Target, fructose 1,6-bisphosphatase from Lactobacillaceae: MKPTEKDVLNDITTWILSANKYVHEHLNSINDIRSKSGEYDLVTSIDDAVEQMLDKNISDKYPESLIIGEEKKEKDYSQINNGLVFFVDPIDGTLNLVKKHDCFAIMIGVYYDGEPLCAGIMDVMNNELYWGGMETGVYCNDTKLNPAVDLPLREGLVGVSWRQFLKNAFEEIRIAKNSAGIRVMGSAGLEFVEVITGKHIAYLASLNPWDIAAGNVLVQALGYRISSVNGNSINLAKVNHIMVANPQTYRDIRKIQAY

Starting minibinder, 83 residues: GYIEAEPDPDGRILSVKAVVYIPGREIPILEIDQVLYSPDPEKIKRPYELYLEAKKEFERLGDNVTLDIAVKYLRKILEEEER

Structure prediction before any mutation:
């Protein structure tokens, strides 16, 4: 029987909140030894611990589900369109965690028969959980969100992955010149949050499926546009060069890329 | 505009910040604050040397650093990291 969006959403939000608590408890014991291999290994242990916590919760409750996760060595994409699938990024932005103690996220995106169901993105250091689904809408903690104003590209900030931006394979420099400016956060989850909240009007990046899956659900639930930079549908079985934007900015970017 | 970078003590992480303005605007056209990582510290040395070259040019040009100039130097740093 197909699980309800509400039940799965209640589960993933509970699990993300527990993982968030774990991160805060273990992060606060770290001081100025991050440059040593032992301190660097501790940050890796946090990633592994959160992955293990989330995987166990999912497997215990949904034993027949598929888990696609960043920290798993083997990834079985052959069944992503069948039944319940959880995409997990336990710590998105690990280098930001190490160097900034900020600007990193915990993410779960959930799909059923290949269709978006629900998702959560935790902005860990701000304790802001962005969560929702296609029927529920999108919340930040207890506050329901409305889509941001549908601004044109020239009016707003564009988030980018810096490697994709510098390669400029998809006219990213022309896009930047036609915008209010370019920002790089180093966390896919938080770049999606910037679009969700309207602080940025677009995000362009080359991302793995676990980086895309949660944001893809939430931005679609808000009525934003998301695709590959070529206009093709997102394929969660591989790396995608994504573009997410409010509708007017999406059209503006597509025009720049066409010419 | 300006560029700043700093390696961590064991040389495996290089923090890079760049800010570029368009004349007459207070909001930068480019603002990045990123880290480069390699498990091999030797792969961070060349990006750092390229940063020092970029820093000299950013200082020479001052307000004349354009987005295209900044991308040119940032791309060099990224390409050496990718090798």
């Amino acid at each position: 029987m197909k699980p309800t969006e509400k039940d799965v959403l209640n589960d993933i939000t509970t699990w993300i909140l527990s993982a968030n608590k774990y991160v805060h408890e273990h992060l606060n014991s770290i001081n100025d030894i991050r440059s040593k291999s032992g301190e660097y290994d501790l940050v890796t242990s946090i990633d592994d611990a959160v992955e293990q916590m989330l995987d166990k919760n999912i497997s215990d409750k949904y034993p027949e589900s598929l888990i696609i996760g960043e920290e798993k060595k083997e990834k079985d994409y052959s069944q992503i369109n069948n039944g319940l699938v959880f995409f997990v990024d336990p710590i998105d932005g690990t280098l930001n965690l190490v160097k900034k103690h900020d600007c990193f996220a915990i993410m779960i995106g959930v799909y059923y028969d290949g269709e978006p169901l629900c998702a959560g993105i935790m902005d860990v250091m701000n304790n802001e959980l962005y969560w929702g689904g296609m029927e529920t809408g999108v919340y930040c903690n207890d506050t329901k969100l409305n889509p941001a104003v549908d601004l044109p590209l020239r009016e707003g900030l564009v988030g980018v992955s810096w490697r994709q931006f510098l390669k400029n394979a998809f006219e990213e420099i022309r896009i930047a010149k036609n915008s209010a400016g370019i920002r790089v956060m180093g966390s896919a989850g938080l770049e999606f949050v910037e679009v969700i909240t309207g602080k940025h009007i677009a995000y362009l990046a080359s991302l793995n499926p676990w980086d895309i899956a949660a944001g893809n659900v939430l931005v679609q639930a808000l009525g934003y546009r998301i695709s590959s930079v070529n206009g093709n549908s997102i394929n969660l079985a591989k790396v995608n060069h994504i573009m997410v934007a409010n509708p007017q900015t999406y059209r503006d970017i597509r025009k720049i890329q066409a010419y | 505009g300006y560029i700043e970078a700093e390696p961590d003590p064991d040389g495996r992480i290089l923090s890079v910040k760049a800010v570029v303005y368009i004349p007459g605007r207070e909001i930068p056209i480019l603002e990045i604050d990123q880290v480069l990582y390699s498990p091999d510290p030797e792969k961070i040395k060349r990006p750092y040397e390229l940063y020092l070259e970029a820093k000299k040019e950013f200082e020479r040009l001052g307000d004349n650093v354009t987005l295209d100039i900044a991308v040119k130097y940032l791309r060099k740093i990224l390409e050496e990291e990718e090798r």

The site centred on the target strand running from Ile182 to Val184, which paired with the binder's third strand. The binder's second helix lay against target Phe165, Leu166 and Ile173, near the large ring of Trp162. Target Lys100, Arg163, Lys177 and Arg183 formed salt bridges with acidic binder residues. All structures and binding effects were computed, not measured.

## Step 1: Pro9Tyr

With Pro9Tyr, binding was predicted to be comparable to that of the start, which remained the template, or best design so far. The loop proline had no stable contact, whereas tyrosine rested against target Lys36, Ser37 and Tyr40. Binder Ile13 lost its contact with target Lys99, perhaps cancelling the gain.

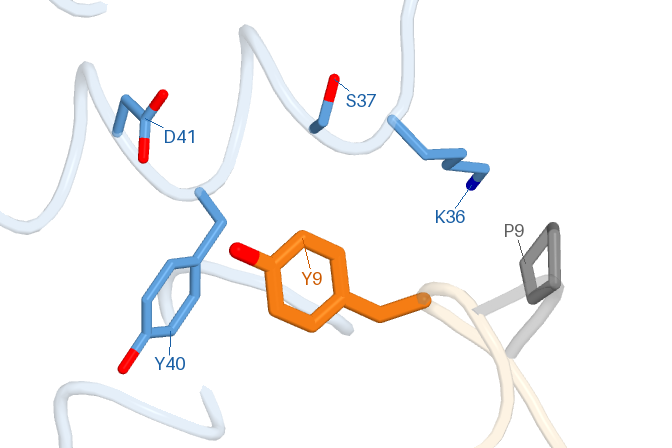
Pro9Tyr, with the old binder laid onto the new pose, the old side chain gray, the new one orange, and target Lys36, Ser37, Tyr40 and Asp41 blue. In every panel, a dashed line is a polar contact in that particular model; the description keeps to bonds found in a majority of the models.

## Step 2: Arg25His

With Arg25His introduced, predicted affinity fell. This loop arginine had donated a hydrogen bond to the backbone of target Ala180, while histidine found no lasting partner. The shorter side chain probably could not span the gap, and the template kept Arg25.

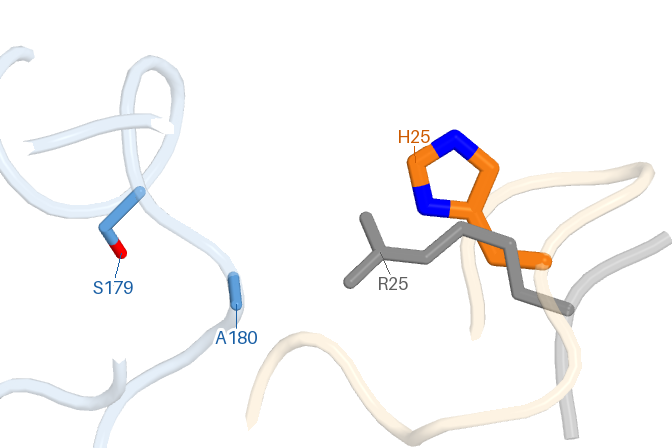
Arg25His beside target Ser179 and Ala180.

## Step 3: Asp10Glu

The modelled outcome of Asp10Glu was essentially no change. The loop aspartate had not engaged the target, and glutamate only grazed target Ser35. An extra methylene with the same charge apparently mattered little at the rim, and the mutation was not retained.

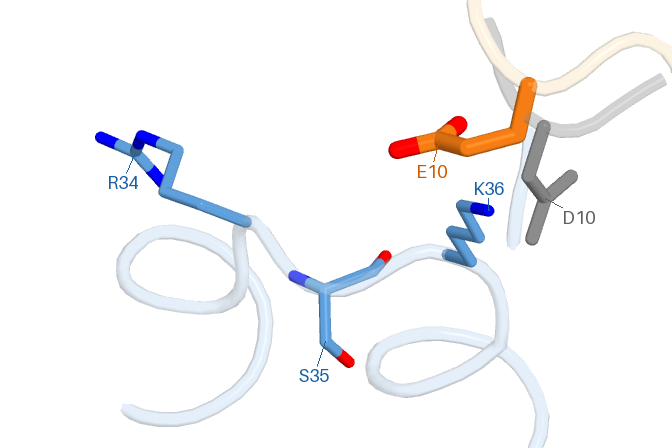
Asp10Glu near target Arg34, Ser35 and Lys36.

## Step 4: Ile29Asp

Relative to the template, Ile29Asp was predicted to strongly disfavor complex formation and was dropped. Ile29, in the third strand, had paired its backbone with target Ile182. The variant could not be placed reliably, leaving its contacts unknown. Aspartate is a poor strand former and costly to bury, either of which could have contributed.

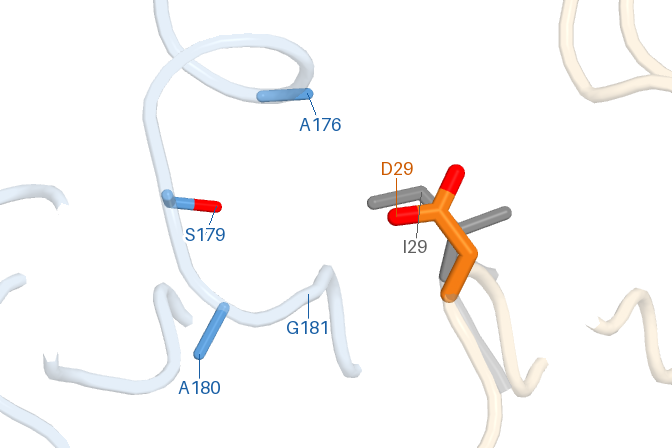
Ile29Asp with target Ala176, Ser179, Ala180 and Gly181.

## Step 5: Val71Gly

The mutation was Val71Gly, and the computed verdict was a less stable complex. Valine had reached from the second helix to target Phe165, Leu166 and Ile173. Glycine gave up that hydrophobic packing and may also have loosened the helix. A new backbone hydrogen bond between binder Asp33 and target Val184 did not compensate, so Val71 stayed.

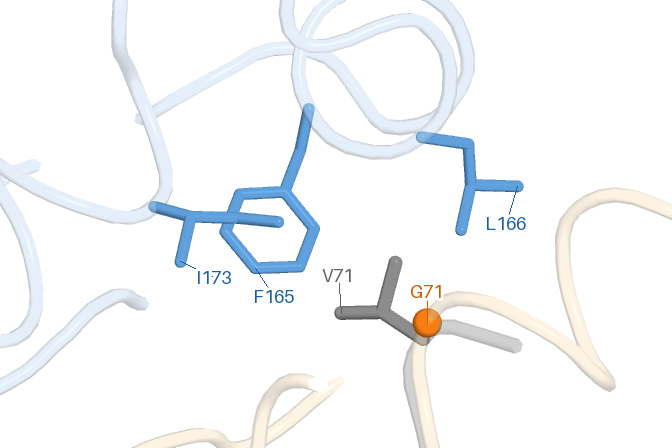
Val71Gly facing target Phe165, Leu166 and Ile173.

## Step 6: Pro7Leu

Once Pro7Leu was made, binding was expected to be better, and this variant became the template. Neither residue at this first-strand position held a contact with the target. Elsewhere, binder Glu6 gained a salt bridge to target Lys99, binder Asp33 a backbone hydrogen bond to target Val184, and binder Ile77 packing against target Trp162. Leucine supplies the backbone NH that proline lacks, so it may have helped indirectly by regularizing the sheet.

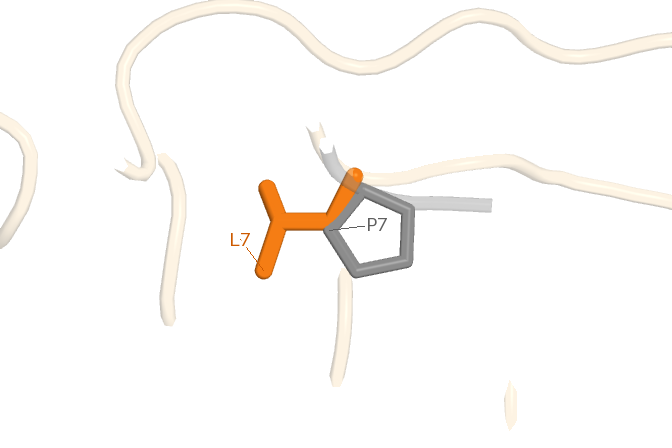
Pro7Leu, with no target residue close enough to draw.

## Step 7: Gln34Glu and Glu81Met

With Gln34Glu and Glu81Met introduced together, predicted affinity rose, and both entered the template. Position 34, in the third strand, lay against target Trp162 before and after. In the second helix, Glu81 had formed a hydrogen bond to target Trp162 and a salt bridge to target Arg163, while methionine made no persistent contact. The contacts did not explain the gain, and this step alone could not assign it to either mutation.

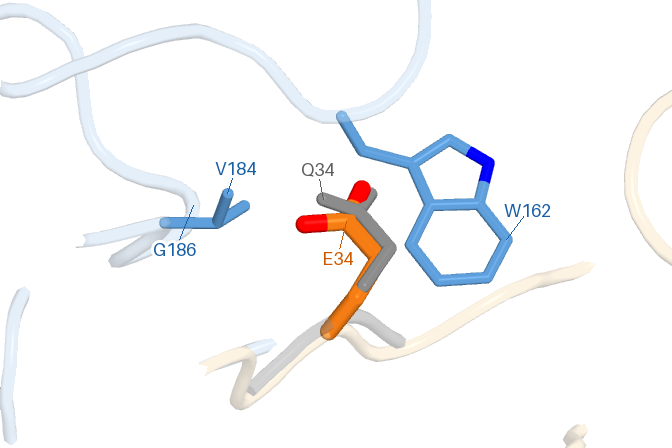
Gln34Glu beside target Trp162, Val184 and Gly186.

## Step 8: Met81Glu

The outcome of the reversion Met81Glu was a large loss in predicted binding, so Met81 stayed. Neither residue engaged the target steadily, meaning that glutamate did not recover its earlier partners. Binder Asp8 and Leu30 lost their packing against target Lys99 and Phe165, respectively, and binder Asp33 lost its backbone bond to target Val184. Methionine thus mattered in this background, possibly because it favors a helix or avoids repulsion with binder Glu34.

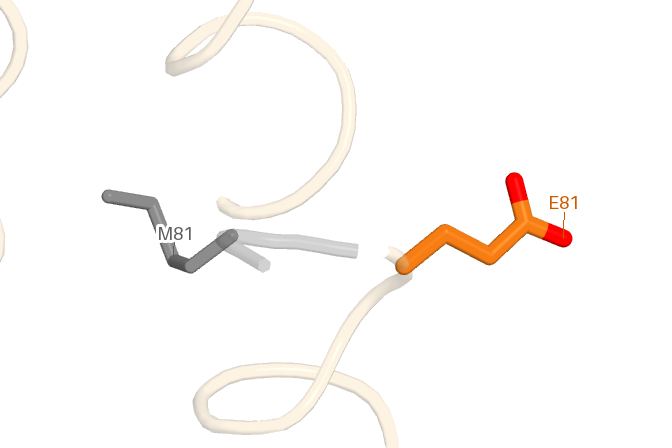
Met81Glu, with the old binder laid onto the new pose and no target residue near enough to show.

## Step 9: Glu34Gln

Relative to the template, Glu34Gln seemed to favor complex formation in the model, and it was carried forward. Both side chains leaned on target Trp162, but a neutral amide probably cost less to shield from water beside that ring. The new template differed from that of step 6 only by Glu81Met, which singled out methionine as the helpful half of step 7.

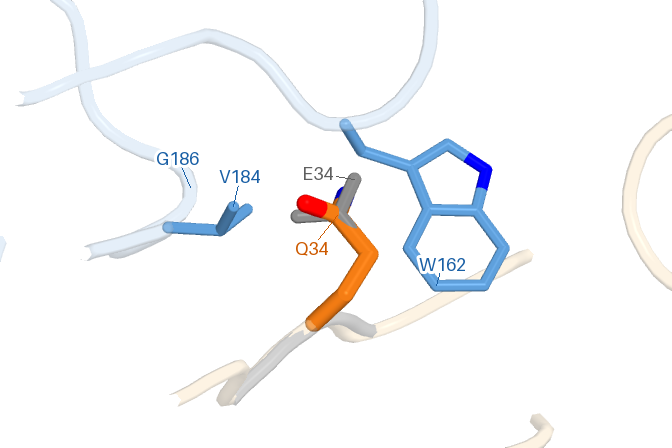
Glu34Gln next to target Trp162, Val184 and Gly186.

## Step 10: Pro28Ile

For Pro28Ile, the predicted verdict was severe destabilization of binding, and proline was kept. The backbone of this loop residue had hydrogen-bonded to target Arg183, whereas the variant yielded no trustworthy binding geometry. Proline's rigid ring may have shaped the entry into the third strand.

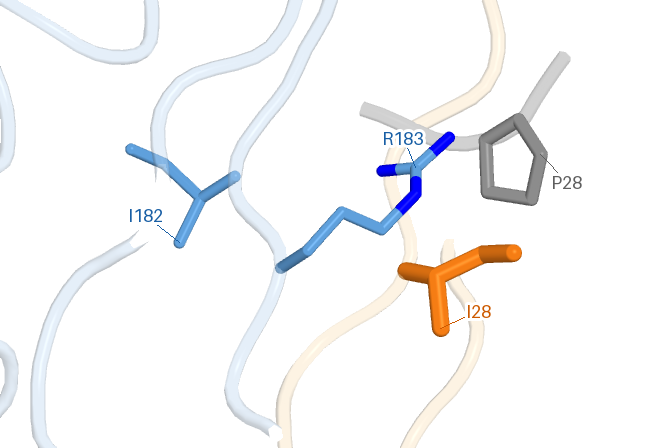
Pro28Ile laid onto the earlier design's pose, with target Ile182 and Arg183.

## Step 11: Gln34Arg

When Gln34Arg was made, binding was predicted to be poorer, leaving the template unchanged. Arginine kept the contact with target Trp162 and extended to Val184 and Gly186. However, binder Val16 and Asp33 no longer packed against target Trp162 and Lys100, respectively. Since glutamate had also trailed glutamine, the position appeared to prefer a neutral side chain to either charge.

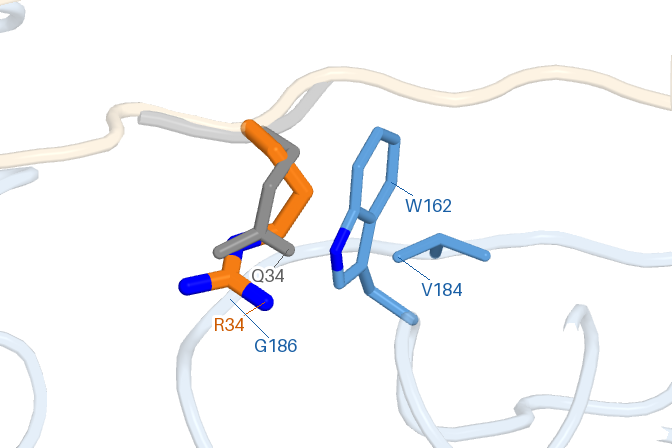
Gln34Arg among target Trp162, Val184 and Gly186.

## Step 12: Leu30Asp

With Leu30Asp in place, computed affinity fell sharply, and the mutation was set aside. Leucine had projected from the third strand onto target Phe165 and Ile182. No dependable pose emerged for the variant, plausibly because a carboxylate would have to shed water against a nonpolar surface offering nothing in return.

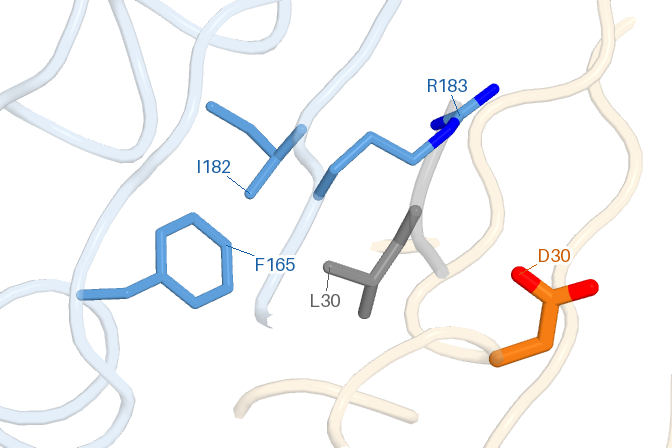
Leu30Asp superposed on the earlier design's pose, with target Phe165, Ile182 and Arg183.

## Step 13: Asp8Asn

The predicted result of Asp8Asn was no appreciable change in target engagement, and the template stood. The loop aspartate had merely brushed target Lys99, while asparagine hydrogen-bonded to it. Binder Ser15 also gained contact with that lysine as binder Ile13 lost it, suggesting a roughly even trade.

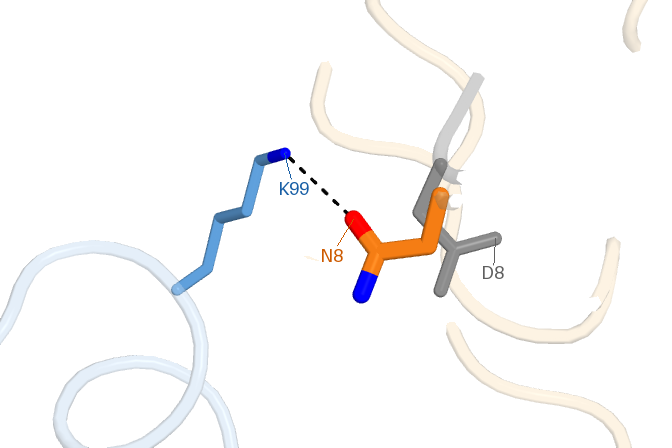
Asp8Asn beside target Lys99.

## Step 14: Leu36Tyr

Compared with the template, Leu36Tyr was modelled as much less favorable to complex formation and was not adopted. The third-strand leucine had sat against target Trp162, but tyrosine only skimmed target Leu95. Packing was also lost between binder Arg25 and target Ala180, and between binder Asp33 and target Lys100. The bulkier ring probably did not fit the space leucine had filled.

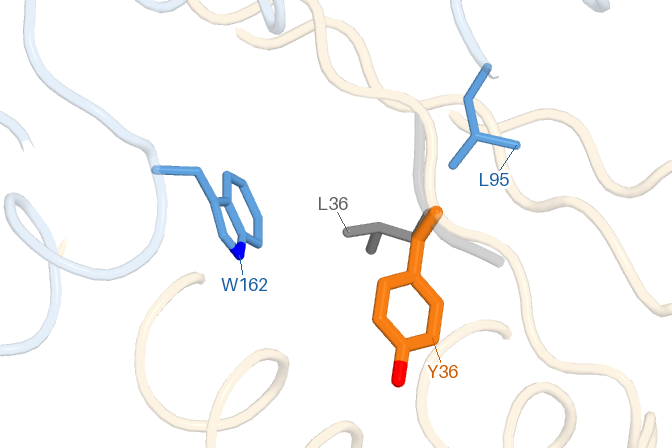
Leu36Tyr with target Leu95 and Trp162.

## Step 15: Ile29Asp

Ile29Asp was applied to the updated template, and the computed verdict was again strongly destabilizing for binding, so Ile29 remained. The backbone bond to target Ile182 survived, but binder Arg25 lost its hydrogen bond to the backbone of target Ser179, and binder Asp33 its packing against target Lys100. The isoleucine side chain therefore seemed to help position the strand and adjoining loop.

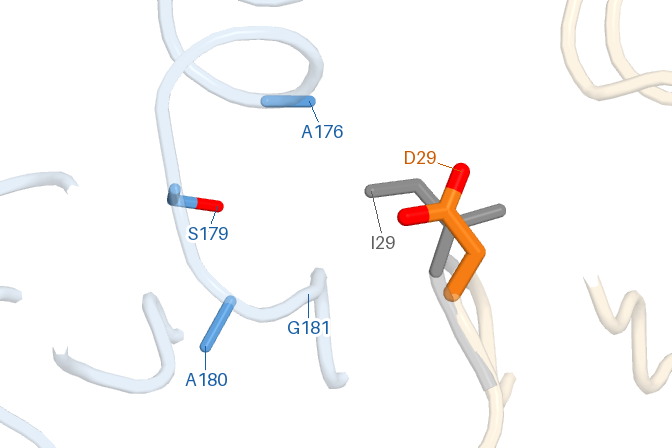
Ile29Asp near target Ala176, Ser179, Ala180 and Gly181.

## The resulting design

The best design carried Pro7Leu and Glu81Met. It was predicted to bind far better than the start, and its interface was modelled with confidence.

Final sequence: GYIEAELDPDGRILSVKAVVYIPGREIPILEIDQVLYSPDPEKIKRPYELYLEAKKEFERLGDNVTLDIAVKYLRKILEEMER

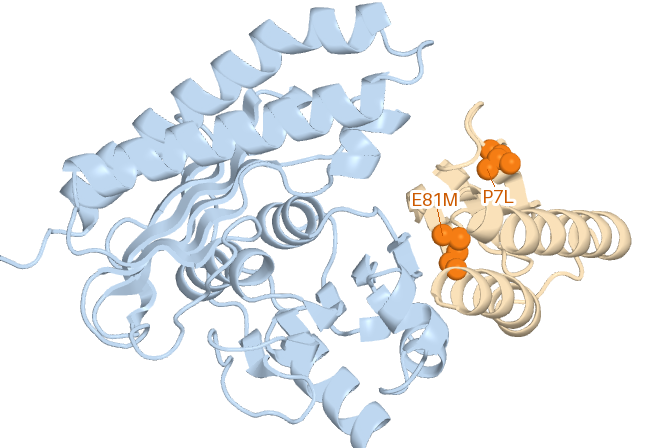
The whole final complex, with the target pale blue, the binder pale orange, and the side chains changed by Pro7Leu and Glu81Met as orange spheres.

## What the target wanted

The predictions favored a binder strand whose backbone, at Ile29, Glu31 and Asp33, paired with target Ile182 and Val184, preceded by a rigid Pro28 and a long hydrogen-bond donor at Arg25. Aliphatic side chains suited the nonpolar surface: Leu30 on target Phe165 and Ile182, Leu36 on target Trp162, and Val71 on target Phe165 and Ile173. Neutral Gln34 was preferred beside target Trp162. Binder Glu31, Asp33, Asp68 and Glu82 formed salt bridges to the basic surroundings, although none was varied.

Leu7 and Met81 were favored despite lacking stable target contacts, while new contacts from binder loop positions 8 to 10 brought no benefit. The predictions argued against aspartate at binder position 29 or 30, either charge at 34, tyrosine at 36, isoleucine at 28, glutamate at 81, and shorter side chains at 25 or 71.